# Shaping a nanobody against an L-PSP family protein

The target is an endoribonuclease L-PSP family protein from Alphaproteobacteria. Its site spans two helical stretches and the neighboring loops. One stretch is rich in charged side chains, while the other is largely nonpolar.

Target sequence: MTNGRGLSPPFFVEGIMTITRIHSGGPYETKVGYCRAVVAGGFVHVAGTVGEGETVEDQCRAALETVRSALDRAGTSLANAVRVTYYLPDRAEFEPCWPILAAAFGDDPPAATMIECGLIDPKYRIEIEVTALAG

The binder is a nanobody (VHH) of 121 residues, with this starting sequence: QVQLQESGGGLEQPGGSLRLSCATSGVISNIRDVGWYRQAPGKQRELVATFWGDYKPAYADFVEGRFTISRDNAKNTVYLQMNGLRPEDTAVYYCHAWTFNDDDGRSRSYWGQGTQVTVSS

Predicted structure:
Amino acid sequence: MTNGRGLSPPFFVEGIMTITRIHSGGPYETKVGYCRAVVAGGFVHVAGTVGEGETVEDQCRAALETVRSALDRAGTSLANAVRVTYYLPDRAEFEPCWPILAAAFGDDPPAATMIECGLIDPKYRIEIEVTALAG
Amino acid sequence: QVQLQESGGGLEQPGGSLRLSCATSGVISNIRDVGWYRQAPGKQRELVATFWGDYKPAYADFVEGRFTISRDNAKNTVYLQMNGLRPEDTAVYYCHAWTFNDDDGRSRSYWGQGTQVTVSS
């Protein structure tokens, strides 16, 4: 917003300023101060999400299921994703995930970024961060 | 806890067709993905086709529209219709199921014993 209220007062109704936090009970939520997802301003921001699995494909599946569950709890879905970012320690491991990603996003693709970078624990091979429109 | 049984493999001519079946049994309520992989001698196993959750099926690029995955939920069976077979489709085809538990985030892959598909050159 600029310095004034350029939109009508009903657009700025107090409900738009409400922040809803969705918690998953993970061991680090209290320790480092984050939650599974935040609903605010017409969007759902899902925390960066990793999954368990011996292959990058299985980790991708698990991460996406966790993201999907968080979006469901927020009243929206993967079809409403508008931004996705993928973080992988090895860029060559992105291609094995392509069929899974196409099934999840292909009909309603979000804006996407993929970055090669280290993750917080070396066992993780992909981390997925999603923002979706609120339902 | 999940059991997978493939059938329908065999020998075929180039351009021919086969239909693979995979019966699933055991504790199947947590299955989120089910589909087919293949492994040729000396190669790594590669995805052929899969259902992920309730989403439309996904196919590897090499399928090129020749194979169709389908399911009969009443029979807990997944099928792969393989048309336009080529010698490079020769491989052991494995049914694969992937489970995910919403309560604790645990996942697991299950594999059938495989069914041989051979396409003569």

Residues are numbered sequentially along each chain, not by an antibody scheme. All structures and binding outcomes here come from prediction, and none has been measured. Each variant is made from and compared with the reference, the best design so far.

## 1. Lys56→Arg

Binder Lys56, in CDR2, lies against target Asp107 and forms a salt bridge with it. The computed result for Lys56→Arg is essentially unaltered binding, so lysine stays. Arginine keeps the bridge and adds a hydrogen bond to the backbone of target Ala102, with no evident benefit.

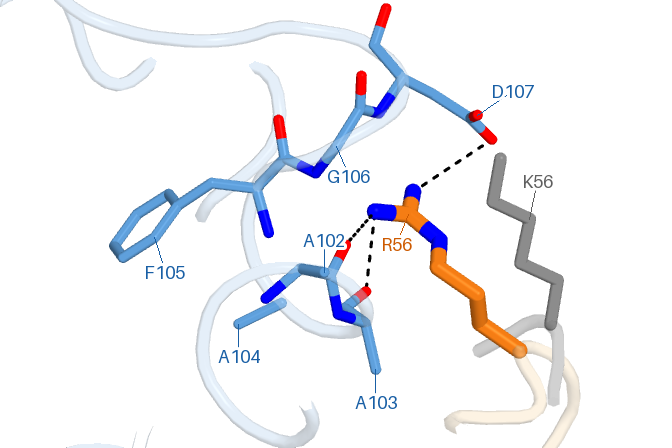
Lys56→Arg beside target Ala102 to Asp107, with the old side chain gray, the new one orange and the target's residues blue. The close-ups each come from a single predicted structure, whose polar contacts are dashed; the discussion ignores those that don't recur across predictions.

## 2. Arg32→Tyr

Binder Arg32, in CDR1, forms a salt bridge with target Glu65 but sits near the like charge of target Arg68. The Arg32→Tyr variant is predicted to bind less strongly than the reference and is set aside. It cannot be placed reliably on the target. Losing the bridge may cost more than relieving the repulsion gains.

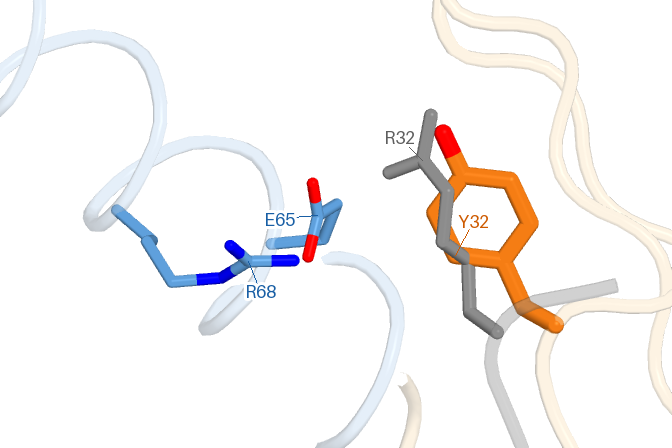
Arg32→Tyr with target Glu65 and Arg68.

## 3. Ser107→Met

Binder Ser107, in CDR3, hydrogen-bonds to the backbone of target Glu52. Applied to the reference, Ser107→Met disfavors modelled binding, and serine stays. The variant's position is uncertain, but methionine is longer and lacks a hydroxyl, so it presumably forfeits that bond.

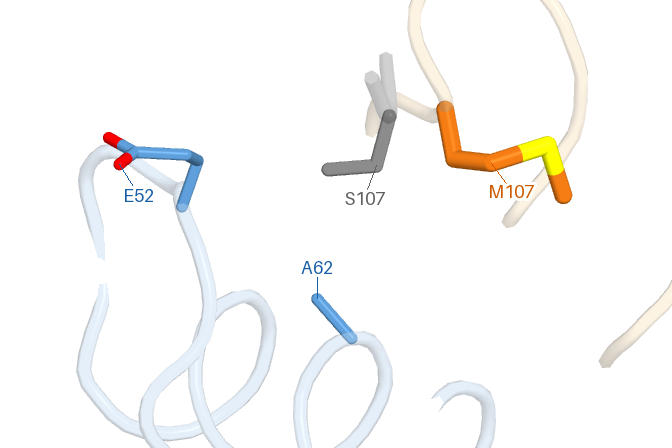
Ser107→Met with target Glu52 and Ala62.

## 4. Trp98→Phe

Binder Trp98, in CDR3, rests on target Arg61, Ala62 and Glu65. The Trp98→Phe replacement enhances predicted affinity, and this variant becomes the reference. Phenylalanine keeps the contacts with Arg61 and Ala62 and gives up Glu65. The smaller ring may sit more comfortably on the helix, although the contacts alone do not explain the gain.

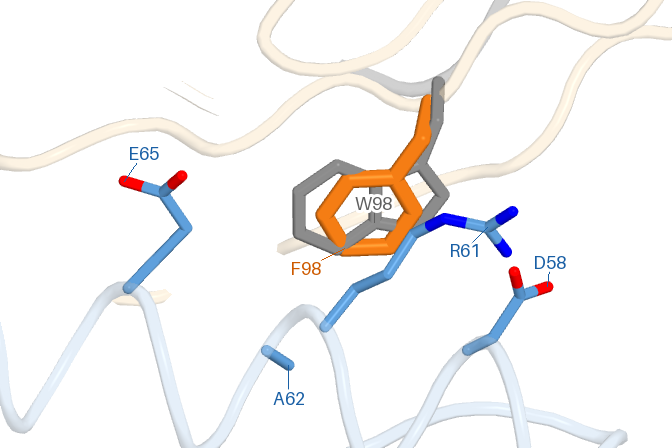
Trp98→Phe with target Asp58, Arg61, Ala62 and Glu65.

## 5. Arg32→Tyr

With Phe98 in the binder, Arg32 still pairs with target Glu65, close to target Arg68. Computed binding for Arg32→Tyr in this background is far weaker, and arginine is retained. No dependable arrangement of the complex emerges, and the missing charge pair is again a plausible cause.

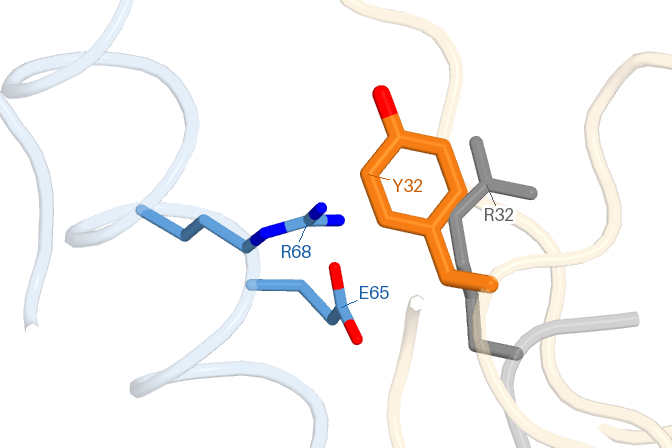
Arg32→Tyr beside target Glu65 and Arg68.

## 6. Pro57→Ser

Binder Pro57, in CDR2, makes no persistent contact with the target. The Pro57→Ser variant is expected to bind less strongly than the reference and is dropped. Serine makes no lasting contact either, so any explanation is indirect. Proline restricts the backbone and may steady its neighbors at the interface.

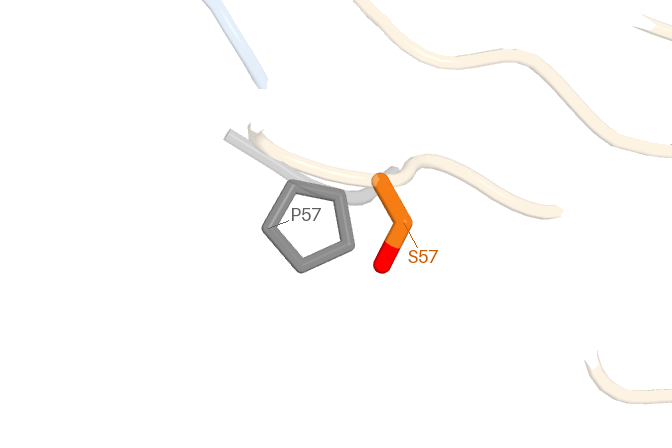
Pro57→Ser, with no target residue near enough to draw.

## 7. Ser109→Asn

Binder Ser109, in CDR3, hydrogen-bonds to target Asp58. Introduced into the reference, Ser109→Asn strongly disfavors predicted binding and is not kept. The bound geometry is unresolved. Asparagine can also donate hydrogen bonds, so its larger size or different geometry may be the difficulty.

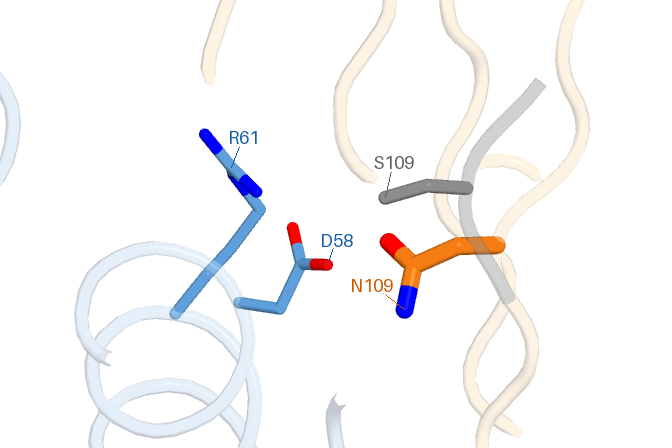
Ser109→Asn with target Asp58 and Arg61.

## 8. Asp54→Glu

Binder Asp54, in CDR2, has no regular partner on the target. The Asp54→Glu replacement is about neutral for computed affinity, leaving the reference unchanged. Glutamate finds no partner either, although binder Lys56 and Ala58 gain packing against target Asp107 and Ala102, respectively. Lengthening an unengaged side chain without altering its charge probably matters little.

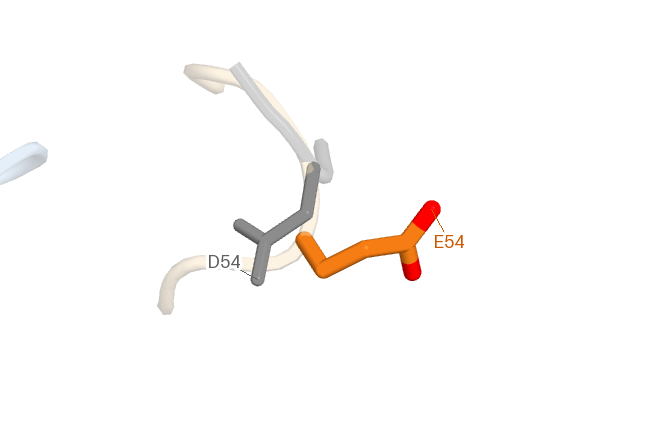
Asp54→Glu, with no target residue within drawing range.

## 9. Trp52→Lys

Binder Trp52, in CDR2, nestles among target Leu64, Leu78, Ala103 and Ala104. The calculation for Trp52→Lys gives much weaker binding, so tryptophan stays. The variant has no trustworthy placement. A flexible, charged chain is probably a poor substitute for a broad ring on this hydrophobic patch.

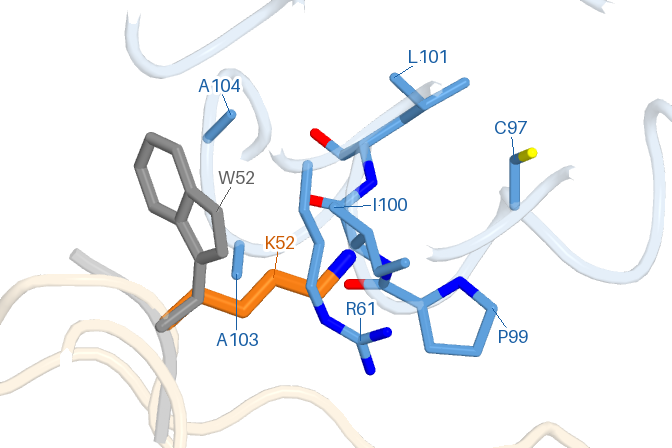
Trp52→Lys laid onto the earlier design's pose, with target residues including Arg61, Ile100, Ala103 and Ala104.

## 10. Asp33→Phe

Binder Asp33, in CDR1, touches target Arg61 and forms a salt bridge with it. The Asp33→Phe variant is predicted to bind far more strongly than the reference and takes its place.

Phe33 lies against target Arg61, Glu65 and Ile100, reaching both helical stretches. Elsewhere, binder Trp52 gains packing with target Arg68, binder Lys56 with target Asp107, and binder His96 with target Arg61. Arginine and glutamate carry their charges on hydrocarbon stems, which offer a surface for an aromatic ring. This broader packing likely outweighs the lost salt bridge, whose value is partly offset by the cost of stripping water from its charges.

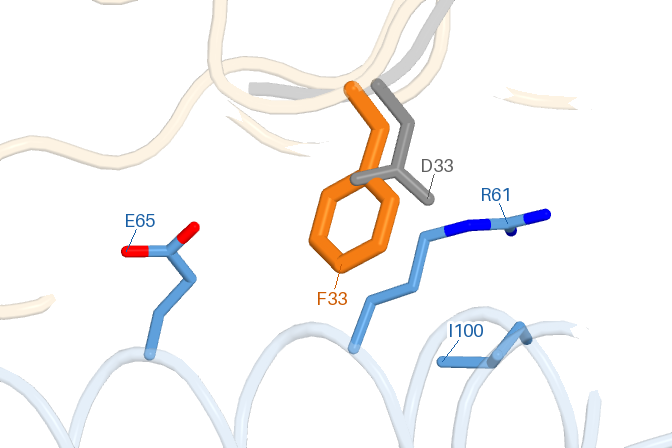
Asp33→Phe with target Arg61, Glu65 and Ile100.

## 11. Pro57→Ser

In the binder carrying Phe33 and Phe98, Pro57 still has no consistent target contact. Applied here, Pro57→Ser disfavors modelled binding, and proline remains. Serine again engages nothing steadily. The contacts offer no explanation, but a loss in both backgrounds fits a role in shaping CDR2.

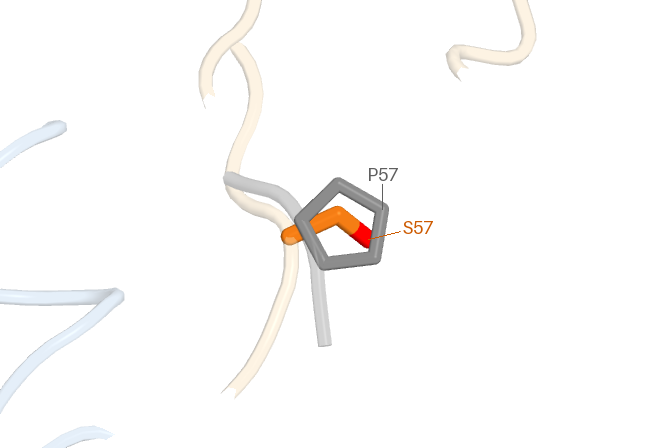
Pro57→Ser, with no target residue close enough to show.

## 12. Trp52→Asn

Binder Trp52 now contacts target Leu64, Glu65, Arg68, Leu78, Ala103 and Ala104, and hydrogen-bonds to Glu65. The Trp52→Asn replacement greatly reduces predicted affinity and is discarded.

Asn52 only grazes target Arg61, Ile100 and Ala103. Binder Arg32, Phe33 and Lys56 lose packing with target Glu65, Ile100 and Asp107, respectively. Binder Asp54 gains a salt bridge to target Arg68, and binder Tyr55 meets target Leu78 and Ala104, apparently without compensating. Together with the lysine variant, this suggests that the large ring anchors the surrounding interface.

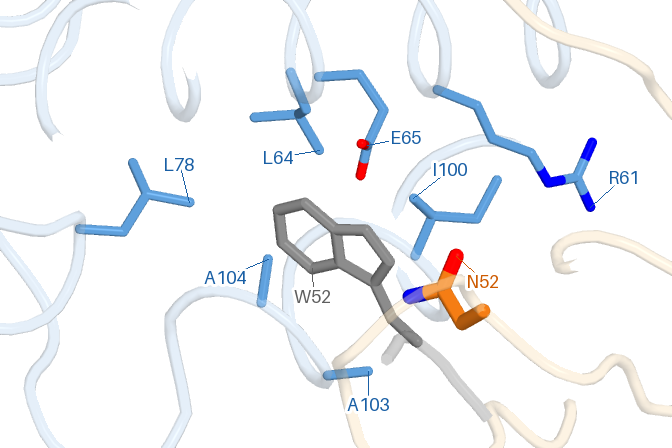
Trp52→Asn with target residues including Leu64, Glu65, Leu78, Ala103 and Ala104.

## 13. Phe98→Ile

Binder Phe98 sits against target Asp58, Arg61 and Ala62. For Phe98→Ile, computed binding is far weaker, and phenylalanine stays. The variant's contacts cannot be assigned with confidence. Since both tryptophan and phenylalanine are accommodated here, the position seems to need a flat aromatic face, which branched isoleucine lacks.

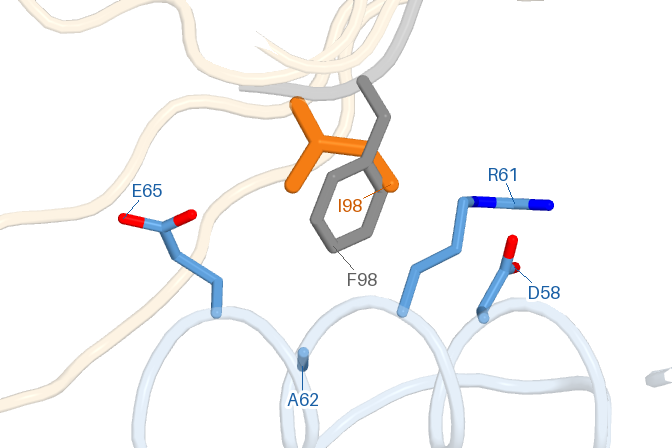
Phe98→Ile with target Asp58, Arg61, Ala62 and Glu65.

## 14. Phe100→Glu

Binder Phe100, in CDR3, covers target Glu65 and Thr66. The Phe100→Glu variant is expected to bind much less strongly than the reference and is not carried forward.

Glu100 holds no stable contact. Binder Asp102 loses its salt bridge to target Arg68, though it also escapes the like charge of target Glu65, and binder Tyr55 gains contact with target Leu78 and Ala104. The likely problem is exchanging a packed ring for a negative charge beside a target glutamate.

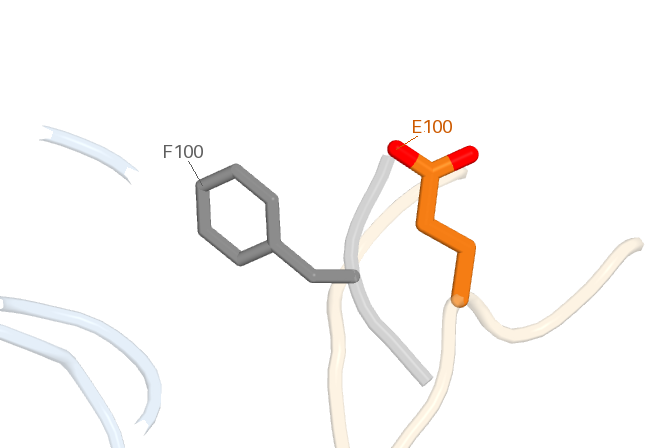
Phe100→Glu, with the old binder laid onto the new pose and no target residue near enough to draw.

## 15. Lys56→Arg

Binder Lys56 lies against target Asp107 and pairs with its charge, now in a design containing Phe33 and Phe98. Applied to this reference, Lys56→Arg favors predicted binding, and the variant becomes the new reference.

Arg56 keeps the same contacts, while binder Asp102 no longer sits near the like charge of target Glu65. That relief, or arginine's broader charged group, may help, but the contacts do not settle the cause. The same replacement is neutral in variant 1, so its effect appears to depend on the rest of the interface.

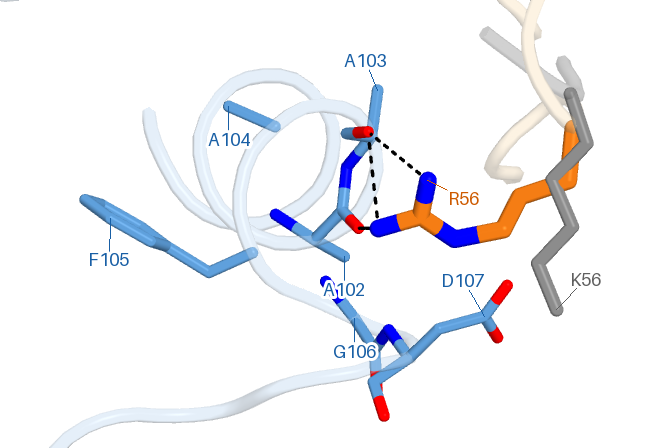
Lys56→Arg with target Ala102 to Asp107.

## 16. Arg32→Tyr

Binder Arg32 now touches both target Glu65, its salt-bridge partner, and the like-charged target Arg68. The Arg32→Tyr replacement sharply reduces modelled affinity, and the reference stands.

Tyr32 rests on Glu65 without a charge pair. Binder Trp52 and Phe100 gain packing with target Glu65 and Ala62, respectively, while binder Tyr37 and Leu47 lose theirs with target Arg61 and Ile100. Binder Asp102 again approaches target Glu65, whereas binder Asp61 is no longer near target Glu95. The missing positive charge is the simplest explanation across all three backgrounds.

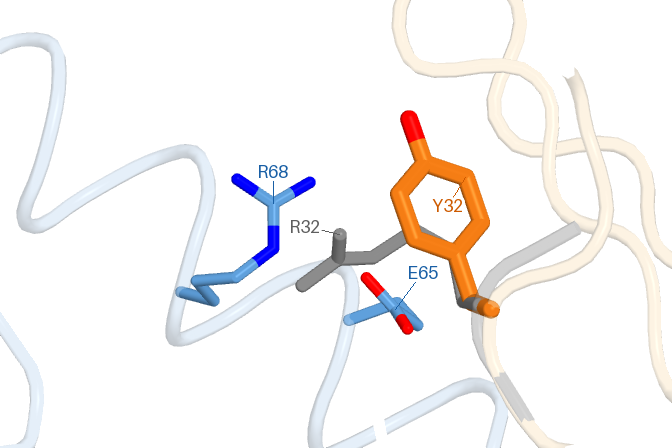
Arg32→Tyr alongside target Glu65 and Arg68.

## The final design

The best design is variant 15, which carries Asp33→Phe/Lys56→Arg/Trp98→Phe. It is predicted to bind far better than the starting nanobody, and its interface is modelled with confidence.

Final sequence: QVQLQESGGGLEQPGGSLRLSCATSGVISNIRFVGWYRQAPGKQRELVATFWGDYRPAYADFVEGRFTISRDNAKNTVYLQMNGLRPEDTAVYYCHAFTFNDDDGRSRSYWGQGTQVTVSS

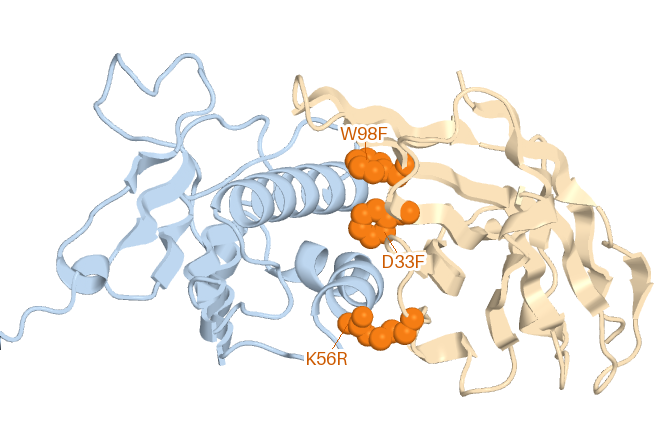
The whole final complex, with the target pale blue, the binder pale orange and the side chains of Asp33→Phe/Lys56→Arg/Trp98→Phe as orange spheres.

## What the target wants from a binder

The predictions favor aromatic side chains at the center of the interface, even over charged target residues. Binder Trp52 covers the patch around target Leu78, Ala103 and Ala104, and binder Phe33 spans target Arg61, Glu65 and Ile100. Binder Phe98 and Phe100 line the charged helix, with phenylalanine preferred to tryptophan at position 98.

Around these rings, the predictions favor matched polar partners: binder Arg32 for target Glu65, binder Arg56 for target Asp107 once Phe33 and Phe98 are present, and binder Ser109 for target Asp58. They disfavor the polar or charged replacements tried at binder positions 52 and 100, isoleucine at 98, tyrosine at 32, and the larger side chains tried at 107 and 109. They also favor keeping binder Pro57 over serine, even though it makes no lasting contact with the target.